Biochemist: A threonine on one of the target's strands sits where all three CDR loops of this nanobody meet. The target is galectin-3-like isoform X2 from percomorph fish, possibly just one domain of it.

Target sequence: MTMAVLSSSTCGSHWFKVDFVKGSDVVFHFNPRFSEETIVRNSNVDGSWGPEEREGGFPFVQGQRFELKILVEEDSFKVAVDGTHLLEYEHRVGGLEEVTLLRVTGDVVLHSAAPSMI

Starting nanobody: QVQLQESGGGLVQAGGSLRLSCAASGTISSFAVMGWYRQAPGKEREFVATISSGGFTNYADSVKGRFTISRDNAKNTVYLQMNSLKPEDTAVYYCAVSLLGFLVEYDASGYWGQGTQVTVSS

Structure prediction before any mutation:
């Protein structure tokens, strides 16, 4: 079981995203947007975005450091921030073993990124 | 600690081919991801290709169909076969290893080699 652990700080007021990339597809797009106080989750397959998932809280505070954990489970991604469970995103795209790239973009400073084995 | 040594760079005419190699010394995990990045003059370092220990790959759109990444797990070595080279492929190519099970596109925390120059003349 694989988990991505990111230690980051927000550094602006717009948005940031964490993408799990499989070729040209994004299997899990995790996109906190500060102005909307919403975390948008989606997948991009063959250049097309699916339906957005937006429910849940927004634990990110502008300028604050946080620890983001994204656990890759059999049926879903599970996301925790600073040790507290935040959301679950059911897999829309198979072949997760083909994901070798994590993309972090936007108003965020990446201090570290590490997998953790459970 | 992991040490990385790239080789195989050089000068080649457009349309030509090169094969880069990178040997990793030290202890790497069975789930390590290896990859290649490049940095052209005046540009930020960009992702080229990654490969898992199980052989699963990702490529930047700009190199798909022209470059092939491969690895020899017994030798802890990753390769980049570069075909149909274009002048815009001119860059220093860096080998990278993440012991973490993925590489981050702009990651500052992975292990990196010293780079090998690839120059594609028109």

Numbering sequentially along each chain, without an antibody scheme, how do they fit together?

Structural biologist: That threonine is the target's T100. The structures and all effects on binding here are computed predictions, not measurements. In CDR3, binder L103 and E105 form backbone hydrogen bonds along the strand containing target T100 and L102. Binder F102 packs alongside, and E105 makes a salt bridge to target R103. V33 in CDR1 rests against target T100, while T50 and N58 in CDR2 hydrogen-bond to it. Each variant is compared with the parent sequence, meaning the best design so far.

Biochemist: What does L103S do in the binder's CDR3?

Structural biologist: It is predicted to weaken binding. L103 pairs its backbone with target T100 and L102, and the serine variant cannot be placed reliably. Serine has the same backbone groups, so leucine may help by holding the loop in a suitable shape.

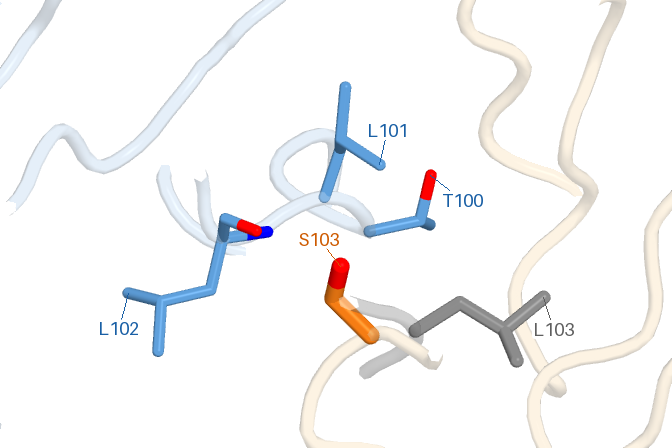
L103S laid onto the earlier pose near target T100, L101 and L102, with the old side chain gray, the new one orange and target residues blue. The close-ups each come from a single predicted structure, whose polar contacts are dashed; the text goes by what most predictions agree on, which may be fewer bonds.

Biochemist: And N58F, in CDR2?

Structural biologist: Predicted binding is essentially unchanged, and the parent sequence stays. N58 lies against target K22 and hydrogen-bonds to T100 and the backbone of G23. A phenylalanine side chain cannot form those bonds, and its placement is uncertain, so the contacts don't explain the tie.

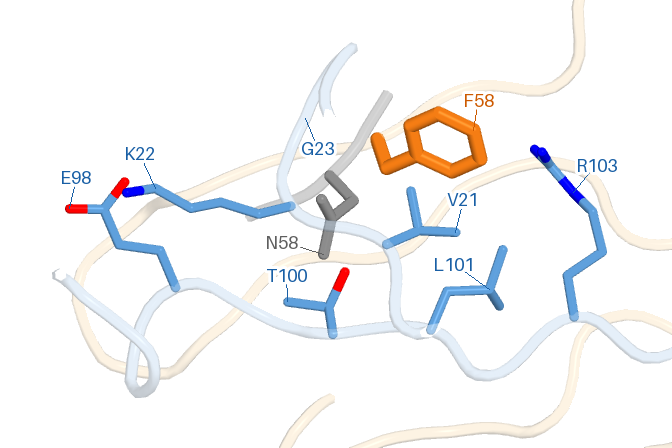
N58F with target residues including K22, G23 and T100.

Biochemist: What about adding a hydroxyl with F102Y?

Structural biologist: The predicted effect is negative. This CDR3 ring nestles among target A4, T100, L102 and P115, a mostly nonpolar patch. The variant has no trustworthy pose, but burying a hydroxyl there could be costly.

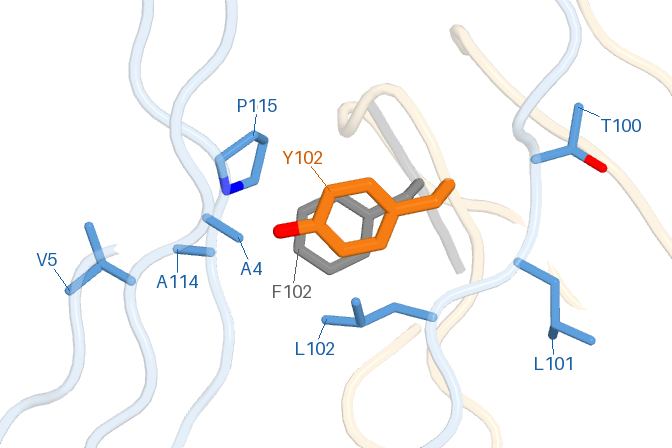
F102Y with target residues including A4, T100, L102 and P115.

Biochemist: How does L100T fare, in the same loop?

Structural biologist: Binding is predicted to weaken. Binder L100 covers target A114 and P115, whereas the threonine's position is unresolved. A shorter, more polar side chain probably suits that nonpolar surface less well.

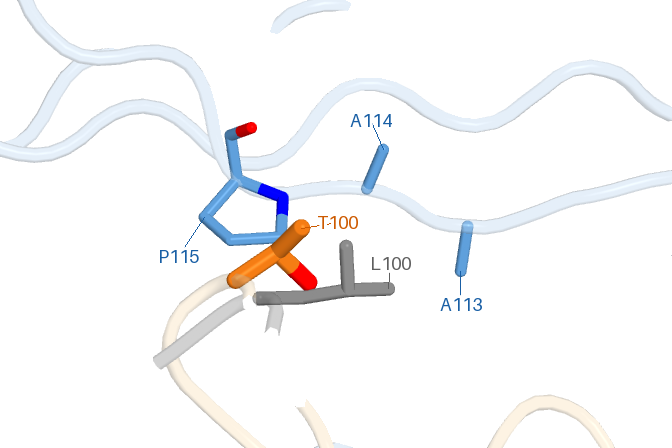
L100T laid onto the earlier pose beside target A113, A114 and P115.

Biochemist: What happens with F56V in CDR2?

Structural biologist: This edit is predicted to strengthen binding, and it enters the parent sequence. Phenylalanine leans on target E97 and E98, while valine meets K22 and E98. Binder S52 now touches and hydrogen-bonds to target E98, and binder F102 reaches target V99. The smaller side chain may let the loop settle closer.

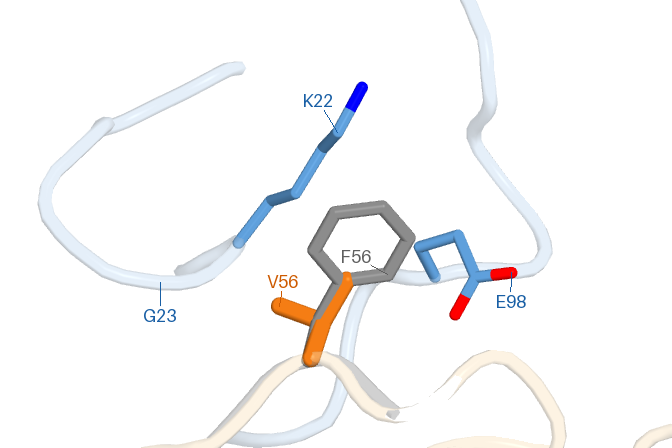
F56V near target K22, G23 and E98, with the old binder laid onto the new pose.

Biochemist: And F102S on that background?

Structural biologist: The predicted effect is strongly negative. In the parent sequence, the ring contacts target A4, P115 and the stretch from V99 to L102. No dependable pose emerges with serine, which presumably leaves that hydrophobic space unfilled.

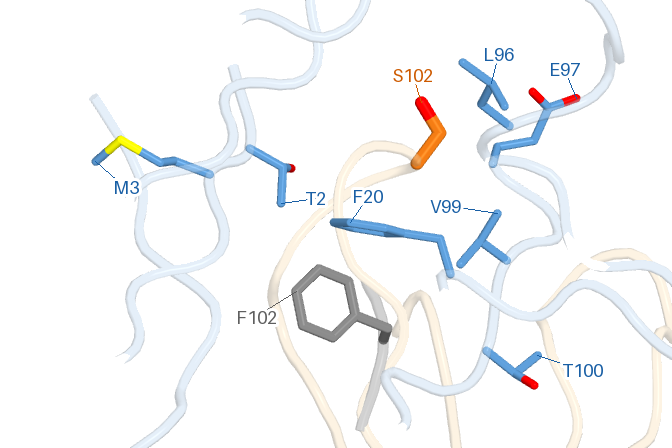
F102S laid onto the earlier pose, with target residues including F20, V99 and T100.

Biochemist: What does V56W give?

Structural biologist: It is predicted to weaken binding. Valine fits against target K22 and E98, and the tryptophan variant has no well-defined placement. The indole may be too bulky for that spot.

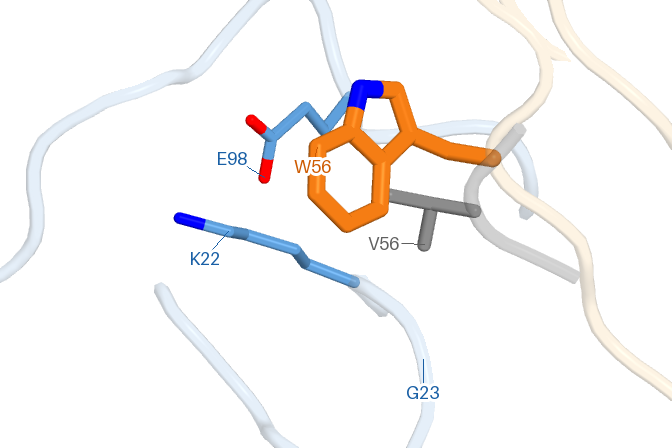
V56W beside target K22, G23 and E98.

Biochemist: How about F102L/Y106F, both in CDR3?

Structural biologist: Together they are predicted to weaken binding greatly. Binder F102 occupies the patch around target L102 and P115, and binder Y106 rests on target L110. The variant's pose is uncertain. Losing the ring at 102 is a plausible cause, but neither edit is isolated here.

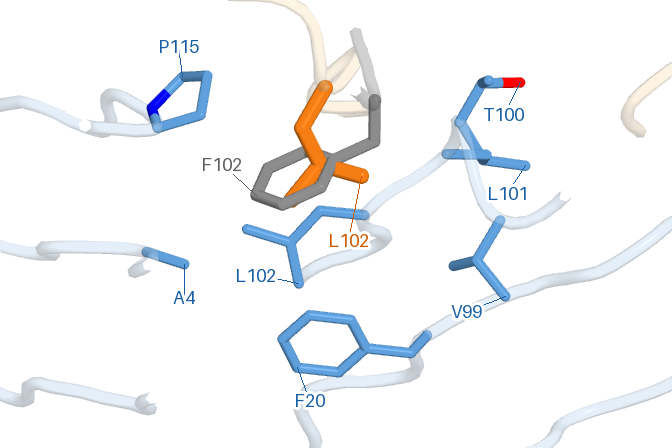
F102L with target residues including F20, V99, L102 and P115.

Biochemist: And S109A, further along CDR3?

Structural biologist: The predicted effect is neutral, so serine stays. It only grazes target A113 and P115, and alanine makes no lasting contact. The pose shifts, however. Binder L99 and L100 gain contacts with target P115 and A114, respectively, and binder E105 adds a backbone hydrogen bond with target V104. Meanwhile binder V33, F47 and T50 lose contacts at target T100 and L101. The gains and losses may cancel.

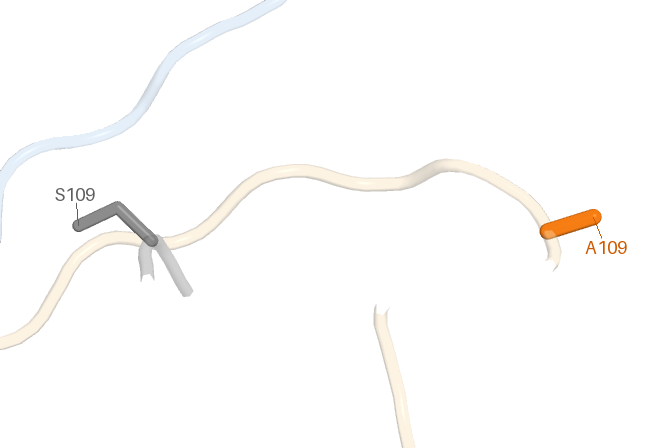
S109A with the old binder laid onto the new pose and no target residue near enough to draw.

Biochemist: What about V33I in CDR1?

Structural biologist: Its predicted effect is negative. V33 sits against target T100, and the variant cannot be positioned with confidence. The extra carbon may fit poorly in these surroundings, though the contacts don't settle it.

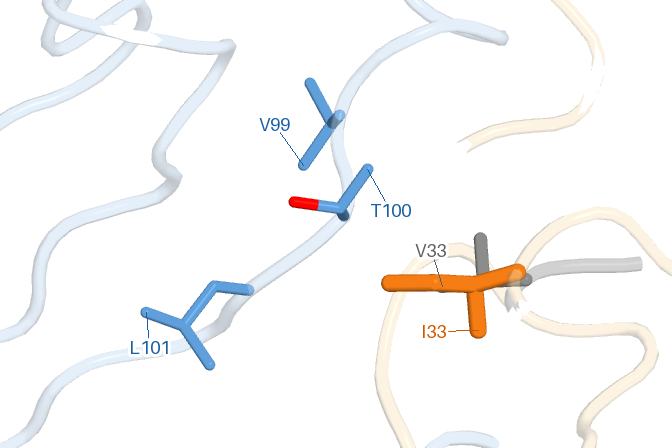
V33I laid onto the earlier pose near target V99, T100 and L101.

Biochemist: What does T50P do in CDR2?

Structural biologist: Binding is predicted to strengthen, and the edit is carried forward. Threonine's hydrogen bond to target T100 gives way to proline packing on the same residue. Binder N58 likewise trades its hydrogen bond to the backbone of target G23 for packing. A compact, rigid ring may suit this spot better than a hydroxyl.

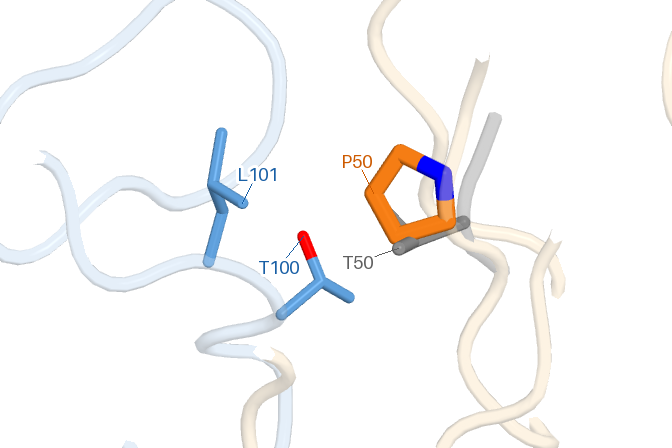
T50P beside target T100 and L101.

Biochemist: With that proline present, how does V56Y fare?

Structural biologist: The predicted effect is negative. Valine now contacts target K22, E98 and T100, but tyrosine keeps only E98. Binder S52 loses its hydrogen bond to target E98, and binder L100 leaves target S116. The ring may be nudging the nanobody out of position.

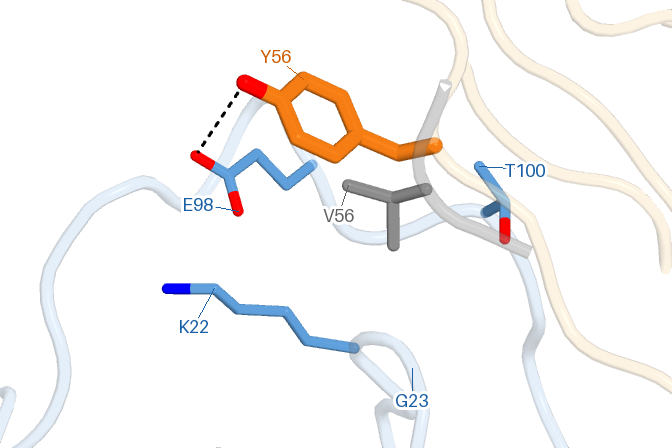
V56Y near target K22, G23, E98 and T100.

Biochemist: And V56W on this parent sequence?

Structural biologist: It is predicted to weaken binding sharply. Valine's fit against target K22, E98 and T100 gives way to an unreliable pose, again suggesting too much bulk.

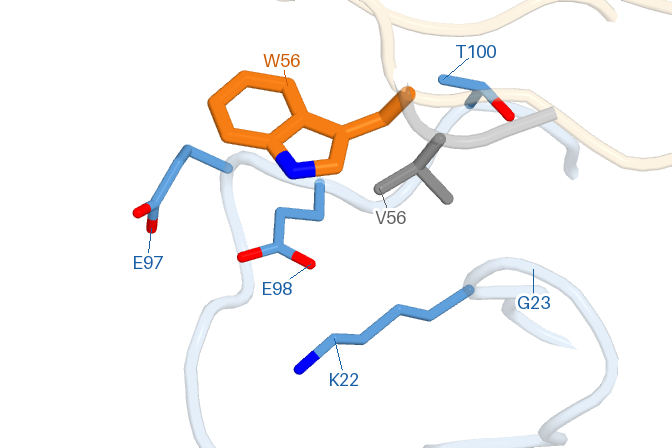
V56W with target K22, G23, E97, E98 and T100.

Biochemist: What comes of V33I/L100F, spanning CDR1 and CDR3?

Structural biologist: The predicted effect is positive, and both edits join the parent sequence. I33 touches target T100 as valine does. F100 keeps leucine's backbone hydrogen bond to target T2 and its contact with M117, though not those with P115 and S116 in this model. These contacts don't explain the gain. V33I alone is unfavorable before T50P, but the background has changed, so neither edit can take sole credit.

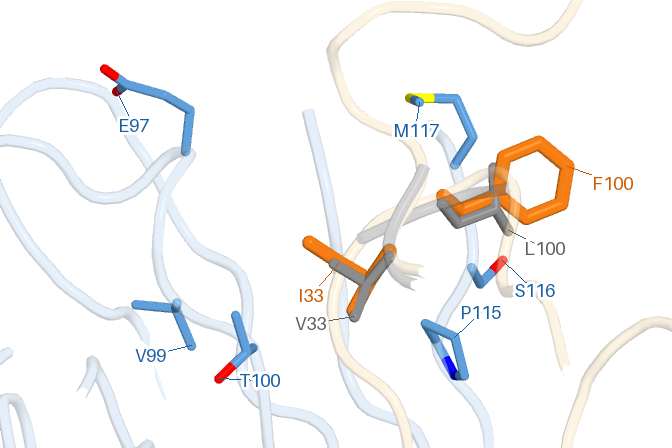
V33I/L100F with target residues including T100, P115, S116 and M117.

Biochemist: What about Y106T in CDR3?

Structural biologist: It is predicted to strengthen binding and is kept. Tyrosine lies against target V104 and L110, which threonine merely brushes, while binder V56 picks up contact with target T100. Removing bulk here may let CDR2 seat better.

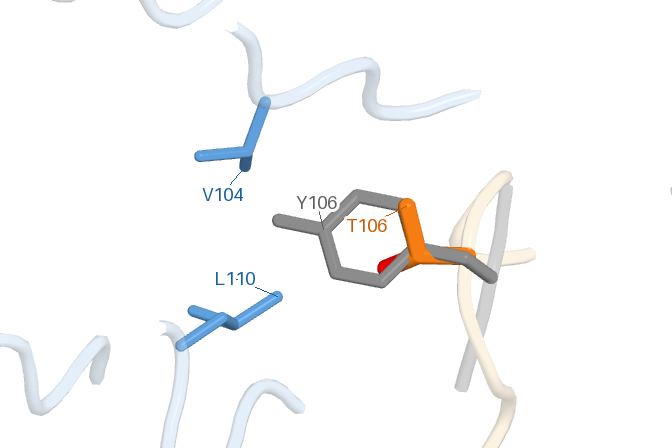
Y106T beside target V104 and L110.

Biochemist: How does V56Y behave in this setting?

Structural biologist: The predicted effect is large and negative. Tyrosine keeps valine's contacts with target K22 and E98 but exchanges T100 for G23. A long aromatic side chain apparently cannot reproduce valine's close fit.

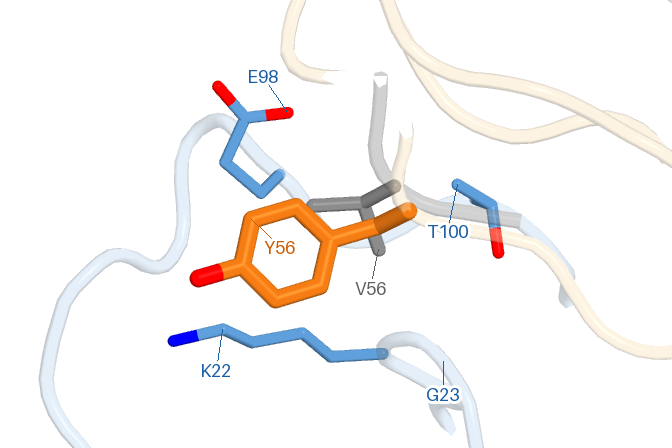
V56Y alongside target K22, G23, E98 and T100.

Biochemist: And S30R/S53Y, in CDR1 and CDR2?

Structural biologist: Predicted binding stays about level, and neither edit is kept. Binder position 30 has no stable target contact with either side chain. S53 skims target E98, and tyrosine finds no steady partner. Both positions seem peripheral.

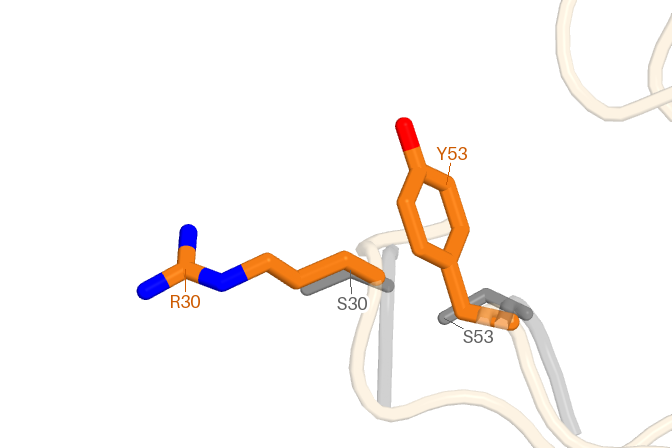
S30R/S53Y, with no target residue close enough to draw.

Biochemist: What does P50I do?

Structural biologist: It is predicted to weaken binding substantially. Isoleucine still contacts target T100, binder N58 regains its bond to the backbone of target G23, and binder F102 reaches target A114. But F102 loses target F20 and V99, and binder V56 loses target T100. The larger side chain may prop the surfaces apart.

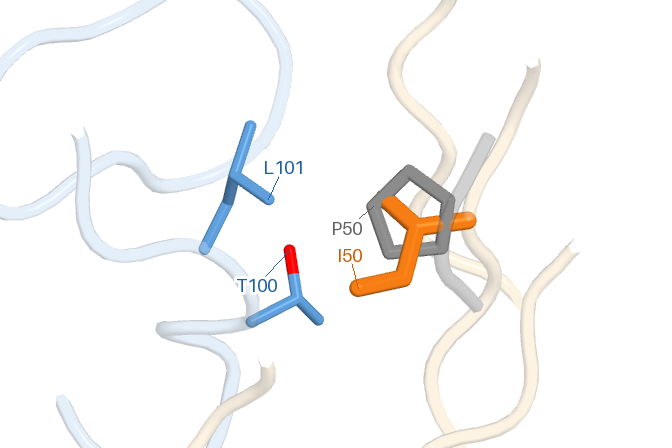
P50I next to target T100 and L101.

Biochemist: Which design comes out best overall?

Structural biologist: The one carrying V33I/T50P/F56V/L100F/Y106T. It is predicted to bind far better than the starting nanobody, with moderate confidence in the modelled interface.

Final nanobody: QVQLQESGGGLVQAGGSLRLSCAASGTISSFAIMGWYRQAPGKEREFVAPISSGGVTNYADSVKGRFTISRDNAKNTVYLQMNSLKPEDTAVYYCAVSLFGFLVETDASGYWGQGTQVTVSS

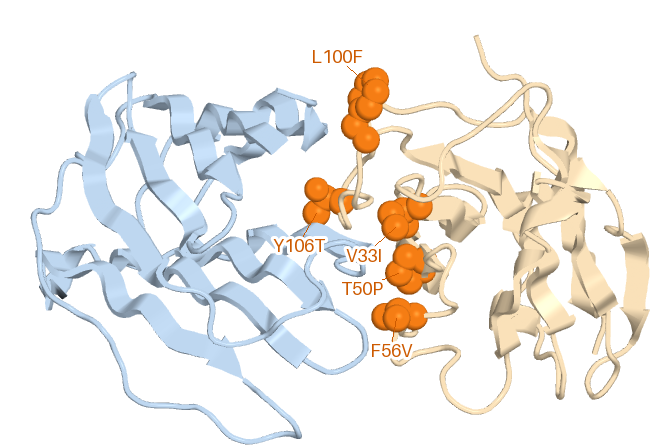
The whole final complex, with the target pale blue, the binder pale orange and side chains that differ from the start as orange spheres.

Biochemist: So what does this target want from a binder?

Structural biologist: The predictions favor a CDR3 that pairs its backbone with target T100 and L102 through binder L103 and E105, with leucine preferred over serine at 103. Beside it they favor phenylalanine at binder 102, filling the largely hydrophobic patch lined by target F20, V99, L102 and P115. Binder 100 seems to need a sizeable nonpolar side chain, and in the final model F100 spans target P115 to M117. The salt bridge from binder E105 to target R103 and the packing of framework F47 on target L101 are also present, though no edit tests them.

Around target T100, the predictions favor compact side chains: proline at binder 50 and valine at 56, with binder S52 hydrogen-bonding to target E98. Isoleucine at binder 33 has support only alongside P50 and F100, and threonine is preferred to tyrosine at 106. The things to avoid in the binder are aromatic rings at 56, isoleucine at 50, threonine at 100 and replacements for F102.